# Substitutions in an antibody Fv against a DUF177 domain-containing protein

The target, a DUF177 domain-containing protein: MLSFNVAQLEKGLIGSTREYQIDDPLTVDGQNINVKGSVKFTRTNRSILVSTDLKTALPLECCRCLNQYECPLEVRFEEEFFPTLDVTSGLPLDVEDAEENFTIDEHHVLDLTEAIRQYVILAQPMKPLCRIDCPGIQTK

The starting Fv, numbered sequentially along each chain (H: marks heavy, L: light, and target residues have no prefix): VH: QITLKESGPTLVKPTQTLTLTCTVSGFDAALSRINWIRQPPGKALEWLGVIRPLNRKDYNAAFMSRLTITKDNSKNQVVLTMNNMDPVDTATYYCARRGILPSERAFDYWGQGTLVTVSS VL: DIQMTQSPSSLSASVGDRVTITCKASQDIYGNLAWYQQKPGKAPKLLIYDADILQTGVPDRFSGSGYGTDFTFTISSLQPEDIATYFCQQDKSDPYTFGQGTKLEIK

A model of the two together, with the target as the first chain:
Amino acid sequence: MLSFNVAQLEKGLIGSTREYQIDDPLTVDGQNINVKGSVKFTRTNRSILVSTDLKTALPLECCRCLNQYECPLEVRFEEEFFPTLDVTSGLPLDVEDAEENFTIDEHHVLDLTEAIRQYVILAQPMKPLCRIDCPGIQTK
Amino acid sequence: QITLKESGPTLVKPTQTLTLTCTVSGFDAALSRINWIRQPPGKALEWLGVIRPLNRKDYNAAFMSRLTITKDNSKNQVVLTMNNMDPVDTATYYCARRGILPSERAFDYWGQGTLVTVSS
Amino acid sequence: DIQMTQSPSSLSASVGDRVTITCKASQDIYGNLAWYQQKPGKAPKLLIYDADILQTGVPDRFSGSGYGTDFTFTISSLQPEDIATYFCQQDKSDPYTFGQGTKLEIK
């Protein structure tokens, strides 16, 4: 499950935390992968701070030999998620730079799916190699 | 050890384009929020813009039409480009990290700064 | 844009004095305020974030308080090494904005 109701955390004291273990499917560039590890939510004075320590493996094509291989990826990030609705008053909140920020919906649901997907893409090596010393396509 | 270092110092003629490189060590620029901030002589600091993880950028509207901030993750570097420089743009330019963790907030690490002089 | 009005613009005090600097935001920034020290020719150094949290390695004679629009920075007992310019900065939203600074000198 990559979606979490955070209404109780939003009502909590600044510095309050919730920790979860995830072990969930995710689609990245048309490929189904499994993402496993820990997520931590921290109530701040303005947001819910998400901290992750996740592992996955993504099928990639080696840039030397062109064989497909399983690339292990570690995905660690911190992101602020900004509420769009005040949990106490029920009034809309104006999230400045909403296109550049992650948000919590009007039902107080924090969804990690898009953030994790984007950070998996970021974690890919620039030159995927099935092994460090890949000889490439054997033509000689 | 966390460090940031700006390229320079730089002398630029009016109308020319400024390019500054911030080289980062001790943390991953790809996962960080690197800001450019300048200080004209004897004046307050001015925030110019930020590049965040996932190539998300924001610019101060006052400079937006002539500012570009990019990342080179392979070199752990952030690059500022500012077009159409004017003598009023003479300042010390800093790159700085903005922290978002409960124990690491605000502009917690700064480069030493680099003087940019714009003169005819 | 959120304007930060800092006062006084300059201040002279004796070693051991209690020093107070104020900062006012043009709109509610909640607790999103930082204080910096800048010595001549050097980059700013973060002292306090979230209005009242002391940065690691900063002496406890420095403190901050406030919420909303009105903020205070205090040096409980001024030391000779505290000669610098001090800035507030709102950390709520871009463009992040700074006070014009308070130049602190020893009498």
């Amino acid at each position: 499950m990559l979606s979490f109701n955070v209404a109780q955390l939003e009502k909590g004291l600044i510095g309050s935390t919730r920790e979860y273990q995830i072990d969930d499917p995710l689609t990245v560039d048309g490929q189904n992968i499994n993402v496993k590890g820990s997520v931590k939510f921290t109530r701040t004075n303005r947001s819910i701070l998400v901290s992750t320590d996740l592992k996955t493996a993504l099928p990639l094509e080696c840039c030397r030999c062109l064989n497909q291989y399983e690339c292990p990826l570690e995905v660690r990030f911190e992101e602020e998620f900004f509420p769009t609705l005040d949990v106490t008053s029920g009034l809309p909140l104006d999230v400045e730079d909403a296109e550049e920020n992650f948000t919590i919906d009007e039902h107080h649901v924090l969804d990690l799916t898009e953030a994790i997907r984007q950070y998996v893409i970021l974690a890919q090596p620039m030159k995927p190699l099935c092994r460090i010393d890949c000889p490439g396509i054997q033509t000689k | 050890q966390i460090t940031l270092k700006e390229s320079g110092p730089t002398l630029v003629k009016p109308t020319q384009t400024l390019t500054l490189t911030c080289t980062v060590s001790g943390f991953d620029a790809a996962l960080s929020r690197i800001n450019w901030i300048r200080q004209p002589p004897g004046k307050a600091l001015e925030w110019l813009g930020v590049i965040r993880p996932l190539n998300r950028k924001d610019y101060n509207a006052a400079f937006m039409s002539r500012l570009t901030i990019t990342k080179d993750n392979s070199k752990n570097q952030v690059v500022l480009t500012m077009n159409n420089m004017d003598p009023v743009d003479t300042a010390t330019y800093y790159c700085a990290r903005r922290g978002i963790l409960p124990s690491e907030r605000a502009f917690d690490y700064w480069g030493q700064g680099t003087l940019v002089t714009v003169s005819s | 844009d959120i304007q930060m009005t800092q006062s006084p613009s300059s201040l002279s005090a004796s070693v051991g004095d209690r020093v107070t600097i104020t900062c006012k935001a043009s709109q509610d920034i909640y607790g999103n305020l930082a204080w910096y020290q800048q010595k001549p020719g050097k980059a700013p150094k973060l002292l306090i974030y979230d209005a009242d949290i002391l940065q690691t390695g900063v002496p406890d004679r420095f403190s901050g308080s406030g919420y909303g629009t009105d903020f205070t920075f205090t040096i409980s007992s001024l030391q000779p090494e505290d000669i610098a310019t001090y800035f507030c900065q709102q950390d709520k939203s871009d463009p992040y904005t700074f006070g014009q600074g308070t130049k602190l000198e020893i009498k």

All structures and effects on binding described here came from computed models of the complex, and none was measured.

## Step 1: H:I100D and L:N32E

Together, H:I100D and L:N32E were predicted to impair binding severely, so the starting design remained the current lead. H:Ile100 in CDR-H3 had rested against Leu49, Glu78, Glu79 and Glu80, while L:Asn32 in CDR-L1 had hydrogen-bonded to Asn45 and Arg46. The variant could not be placed reliably on the target. An aspartate among glutamates was probably repelled, but the substitutions' effects could not be separated.

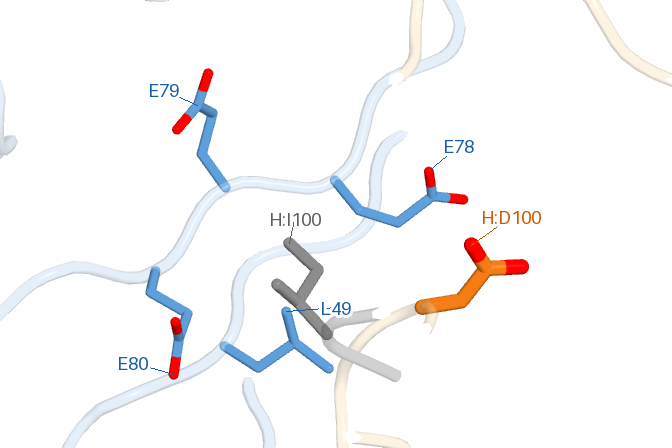
H:I100D laid onto the starting pose near Leu49 and Glu78 to Glu80, with the old side chain gray, the new one orange and target residues blue. Here and below, any dashes link polar atoms that lie close in one sampled model; some don't hold up in repeat predictions, and the text doesn't count them.

## Step 2: L:D91G

L:D91G was expected to hurt greatly. In CDR-L3, L:Asp91 had held Arg46 through a salt bridge and a backbone hydrogen bond. No dependable pose emerged with glycine, which removed the charge and may also have loosened the loop.

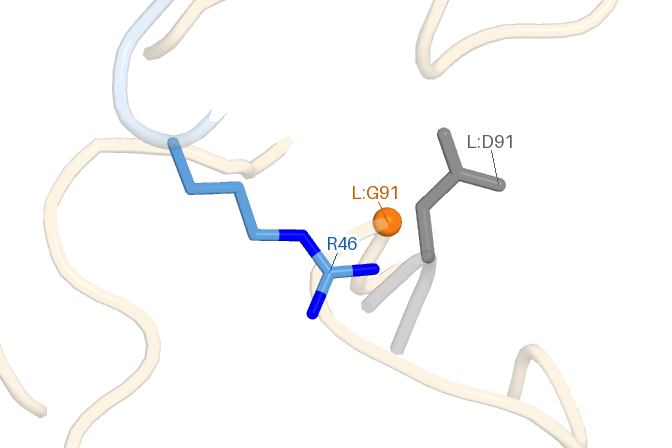
L:D91G beside target Arg46.

## Step 3: L:D94S

Predicted to be beneficial, L:D94S entered the current lead. L:Asp94 in CDR-L3 had sat near the similarly negative Asp97. Serine only grazed Glu96, and neighbouring L:Ser93 gained packing against that residue. Relief of charge repulsion was the likely benefit, since the new side chain made so little contact.

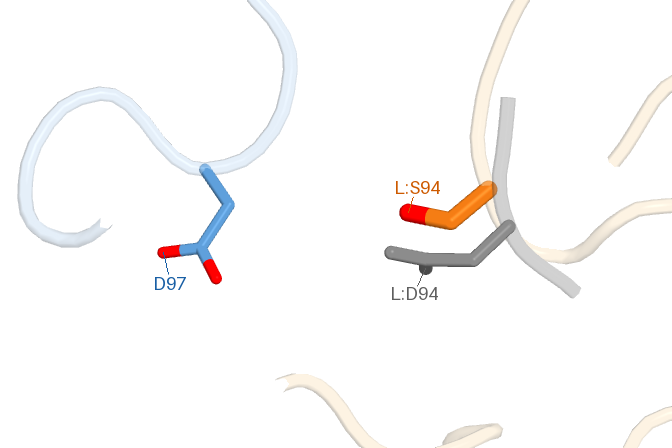
L:D94S beside target Asp97.

## Step 4: H:I100H

The prediction for H:I100H was strongly deleterious. Isoleucine had fitted against Leu49 and the strand from Glu78 to Glu80, whereas histidine gave no trustworthy complex. Its flat, polar ring may have suited that surface less well than a branched hydrocarbon.

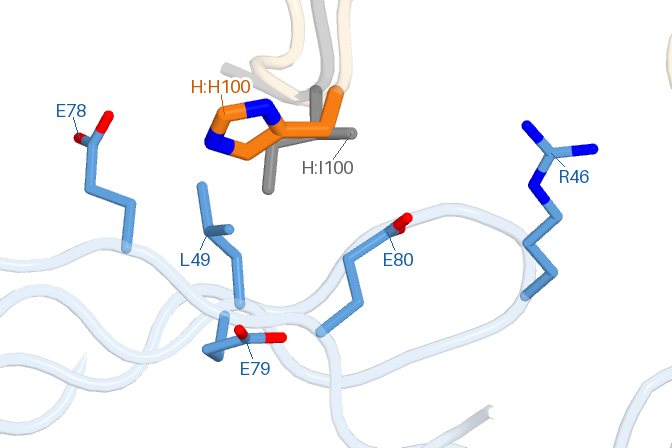
H:I100H among target Arg46, Leu49 and Glu78 to Glu80.

## Step 5: H:L31Y

H:L31Y was predicted to improve binding and was carried forward. H:Leu31 in CDR-H1 had touched Tyr119 on a target helix, and tyrosine kept that contact while also reaching Leu122. Elsewhere, H:Asp58 gained packing against Asp97. The larger aromatic side chain probably covered more of the helix's hydrophobic face.

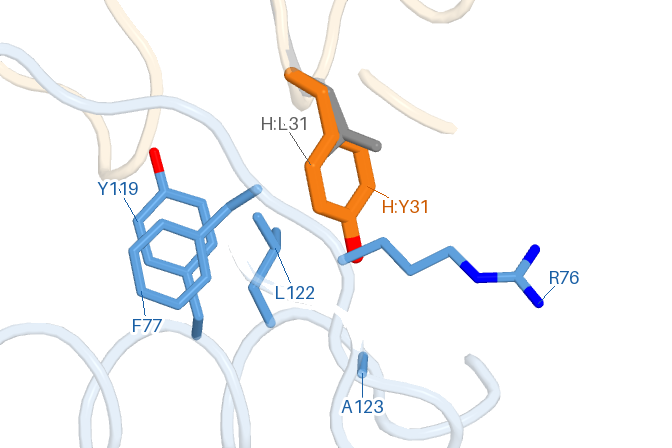
H:L31Y with target Arg76, Phe77, Tyr119, Leu122 and Ala123.

## Step 6: H:L101S and L:N32E

The pairing of H:L101S with L:N32E was expected to hurt and was dropped. H:Leu101 in CDR-H3 had leaned on Glu78, but serine merely brushed Glu78 and Leu49. L:Glu32 hydrogen-bonded and packed with Asn45, where asparagine had engaged Arg46. Either the smaller side chain or the shifted bond could have been costly, despite new packing by L:Tyr30 and L:Lys92 on that target loop.

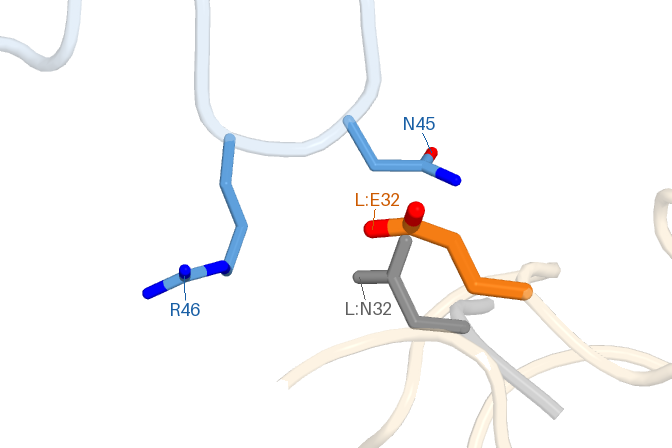
L:N32E beside target Asn45 and Arg46.

## Step 7: H:L54P

H:L54P was predicted to be highly deleterious. H:Leu54 in CDR-H2 had nestled among Phe102, Gln118, Tyr119 and Leu122, and with proline the binding pose became uncertain. Proline probably could not fill this largely hydrophobic patch, and its rigid backbone may have distorted the loop.

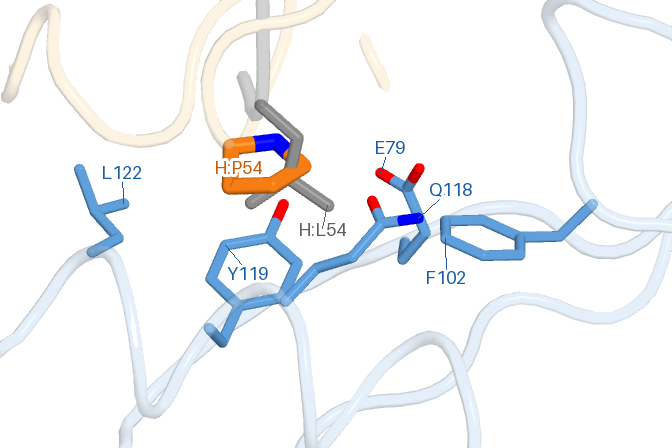
H:L54P near target Phe102, Gln118, Tyr119 and Leu122.

## Step 8: H:I100M

With H:I100M, binding was predicted to be badly impaired. Methionine retained isoleucine's contacts with Leu49, Glu78 and Glu80 but missed Glu79, and H:Pro102 left Leu49. Arg46 gained a bond to the L:Lys92 backbone but lost its hydrogen bond to L:Asn32 and its salt bridge to L:Asp91. Hydrophobicity alone seemed insufficient here, perhaps because isoleucine's shape supported the surrounding contacts.

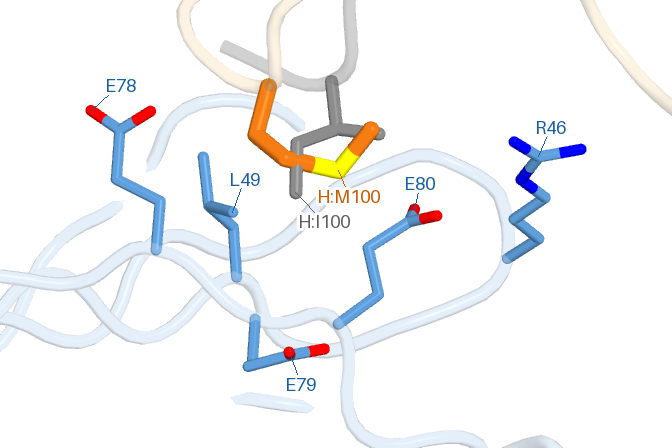
H:I100M among target Arg46, Leu49 and Glu78 to Glu80.

## Step 9: H:R105F

H:R105F was expected to hurt substantially. H:Arg105 in CDR-H3 had lain near the like-charged Arg46. Phenylalanine removed that pairing and settled against Thr44 and Glu80, but H:Ile100 lost its contacts with Glu79 and Glu80. The ring may have displaced packing worth more than the repulsion it relieved.

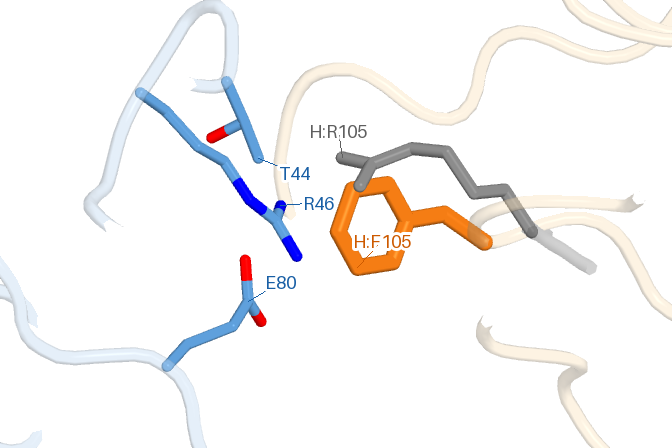
H:R105F with target Thr44, Arg46 and Glu80.

## Step 10: H:D58S and L:Y30R

H:D58S and L:Y30R were jointly expected to help, and both joined the current lead. In CDR-H2, serine replaced a negative charge beside Asp97 with a hydrogen bond to it. In CDR-L1, where tyrosine had scarcely reached Asn45, arginine bonded to that residue's backbone and formed a salt bridge with Asp86, although it also approached the positive Arg43. Both substitutions plausibly suited these acidic target loops, but neither was tested alone.

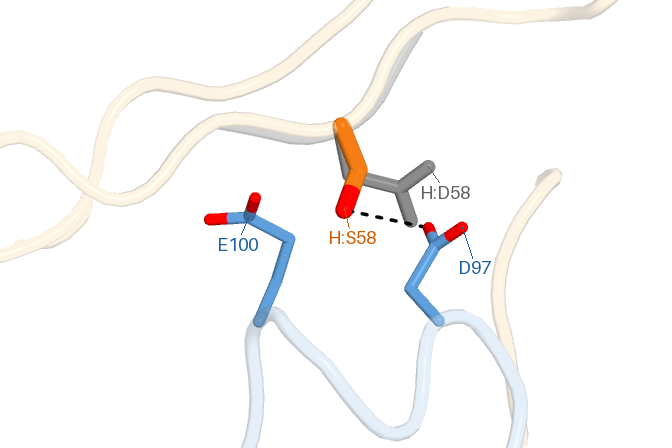
H:D58S near target Asp97 and Glu100.

## Step 11: H:L54V and H:I100L

Combining H:L54V with H:I100L was predicted to impair binding, and the current lead stood. Valine kept Gln118 but no longer reached Phe102, Tyr119 or Leu122. H:Leu100 touched the same residues as isoleucine, yet H:Pro102 lost Leu49, and Arg46 traded its L:Asn32 bond and L:Asp91 salt bridge for other light-chain hydrogen bonds. Valine's shorter reach was a plausible cost, though either substitution could have contributed.

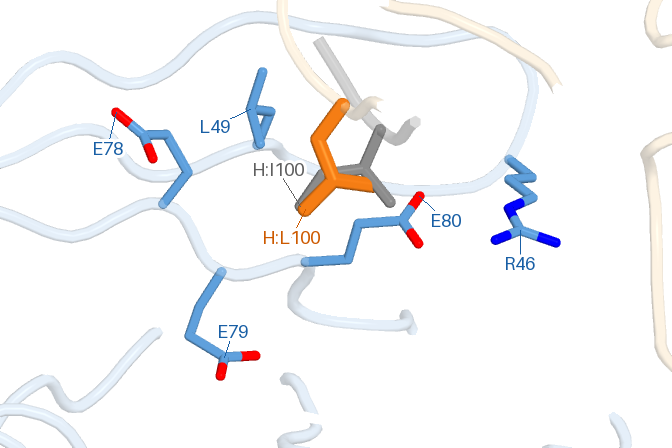
H:I100L among target Arg46, Leu49 and Glu78 to Glu80.

## Step 12: L:D91Y

A large deleterious effect was predicted for L:D91Y. Tyrosine preserved the backbone hydrogen bond to Arg46 but could not form aspartate's salt bridge. L:Asn32 also lost its bond to Arg46, and H:Pro102 its contact with Leu49. Taken with the glycine variant, this suggested that the negative charge itself mattered.

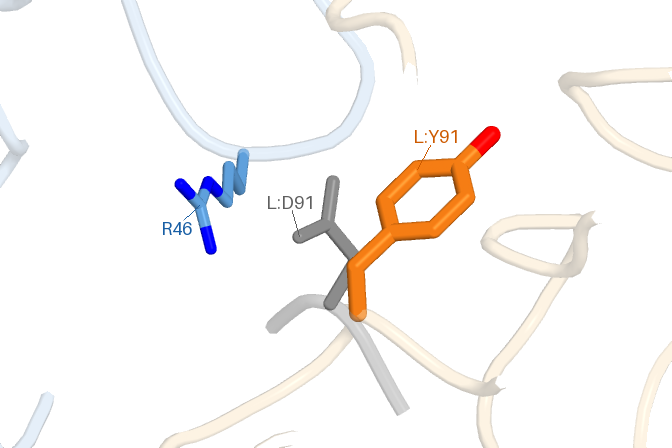
L:D91Y beside target Arg46.

## Step 13: H:L54M and H:R105N

The variant carrying H:L54M and H:R105N was predicted to impair binding sharply. Methionine kept Gln118 and Leu122 but exchanged Phe102 and Tyr119 for Ile121. H:Asn105 made no lasting contact, whereas arginine had hydrogen-bonded to Asn45 in the current lead. Lost aromatic packing, the missing bond or both may have been responsible.

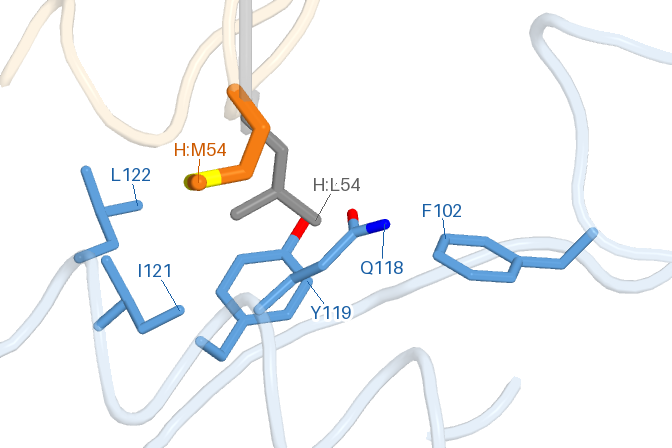
H:L54M with target Phe102, Gln118, Tyr119, Ile121 and Leu122.

## Step 14: H:S58K and L:D50Q

H:S58K plus L:D50Q was expected to hurt severely. Lysine replaced serine's hydrogen bond to Asp97 with salt bridges to Glu96 and Asp97, while glutamine in CDR-L2 lost the bond that L:Asp50 had made to Asn45. Packing also disappeared between H:Arg56 and Phe102, H:Ile100 and Glu80, and H:Pro102 and Leu49. The new salt bridges apparently could not offset these losses, whichever substitution caused them.

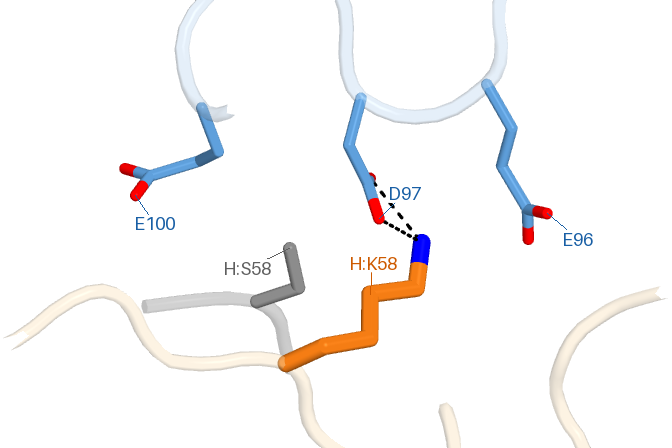
H:S58K near target Glu96, Asp97 and Glu100.

## Step 15: H:R33K and H:L54Y

Made together, H:R33K and H:L54Y were predicted to be deleterious and were not kept. H:Arg33 in CDR-H1 had bonded to the Glu78 backbone and paired with Glu79, whereas lysine paired with Glu80. H:Tyr54 hydrogen-bonded to Arg117 and lay against Gln118 and Ile121, giving up leucine's contacts with Phe102, Tyr119 and Leu122. Either shift in partners could have worsened the fit.

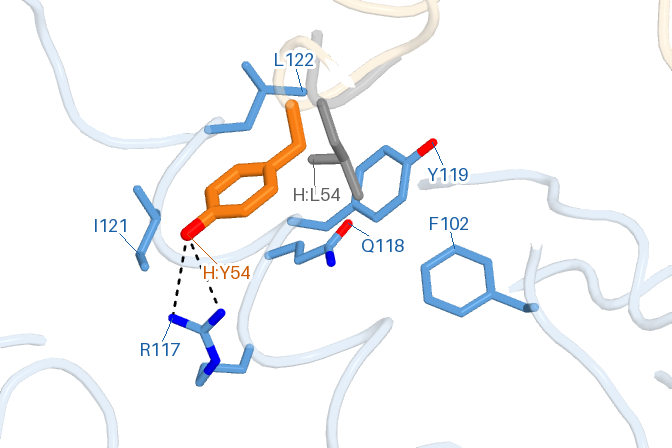
H:L54Y with target Phe102, Arg117, Gln118, Tyr119, Ile121 and Leu122.

## The final design and the target's preferences

The best design overall carried H:L31Y, H:D58S, L:Y30R and L:D94S, which together were predicted to improve binding greatly over the start: VH: QITLKESGPTLVKPTQTLTLTCTVSGFDAAYSRINWIRQPPGKALEWLGVIRPLNRKSYNAAFMSRLTITKDNSKNQVVLTMNNMDPVDTATYYCARRGILPSERAFDYWGQGTLVTVSS VL: DIQMTQSPSSLSASVGDRVTITCKASQDIRGNLAWYQQKPGKAPKLLIYDADILQTGVPDRFSGSGYGTDFTFTISSLQPEDIATYFCQQDKSSPYTFGQGTKLEIK

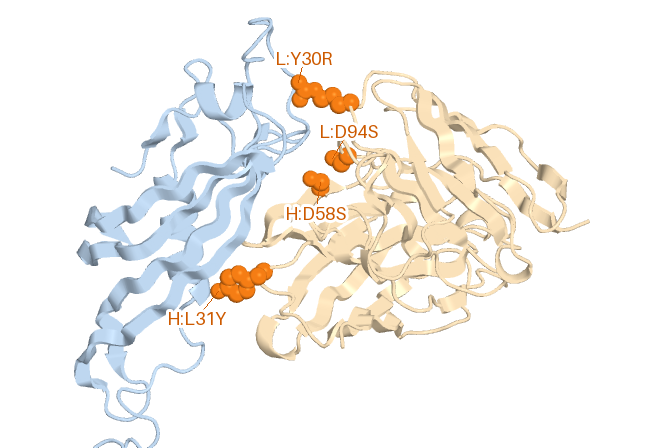
The final complex, with the target pale blue, the binder pale orange and side chains that differ from the start as orange spheres.

On the heavy chain, the predictions favored closely fitted hydrophobic side chains: H:Tyr31 and H:Leu54 against the helical patch around Tyr119 and Leu122, and H:Ile100 against Leu49 and Glu78 to Glu80. Positive H:Arg33 and H:Arg56 paired with Glu79. On the light chain, they favored acidic L:Asp91 opposite Arg46, with L:Asn32 and L:Asp50 supplying hydrogen bonds to the same target loop. Near Glu96 and Asp97, small neutral L:Ser94 was preferred to aspartate. H:Ser58 beside Asp97 and L:Arg30 beside Asp86 were favored as a pair.

The predictions argued against acidic side chains near Asp97, removing the charge of L:Asp91, reshaping H:Ile100, and putting proline in place of H:Leu54 or phenylalanine in place of H:Arg105. Other replacements of those last two residues also fared poorly, though only in combinations. New contacts generally did not compensate for disturbing the established packing or the bonds around Arg46.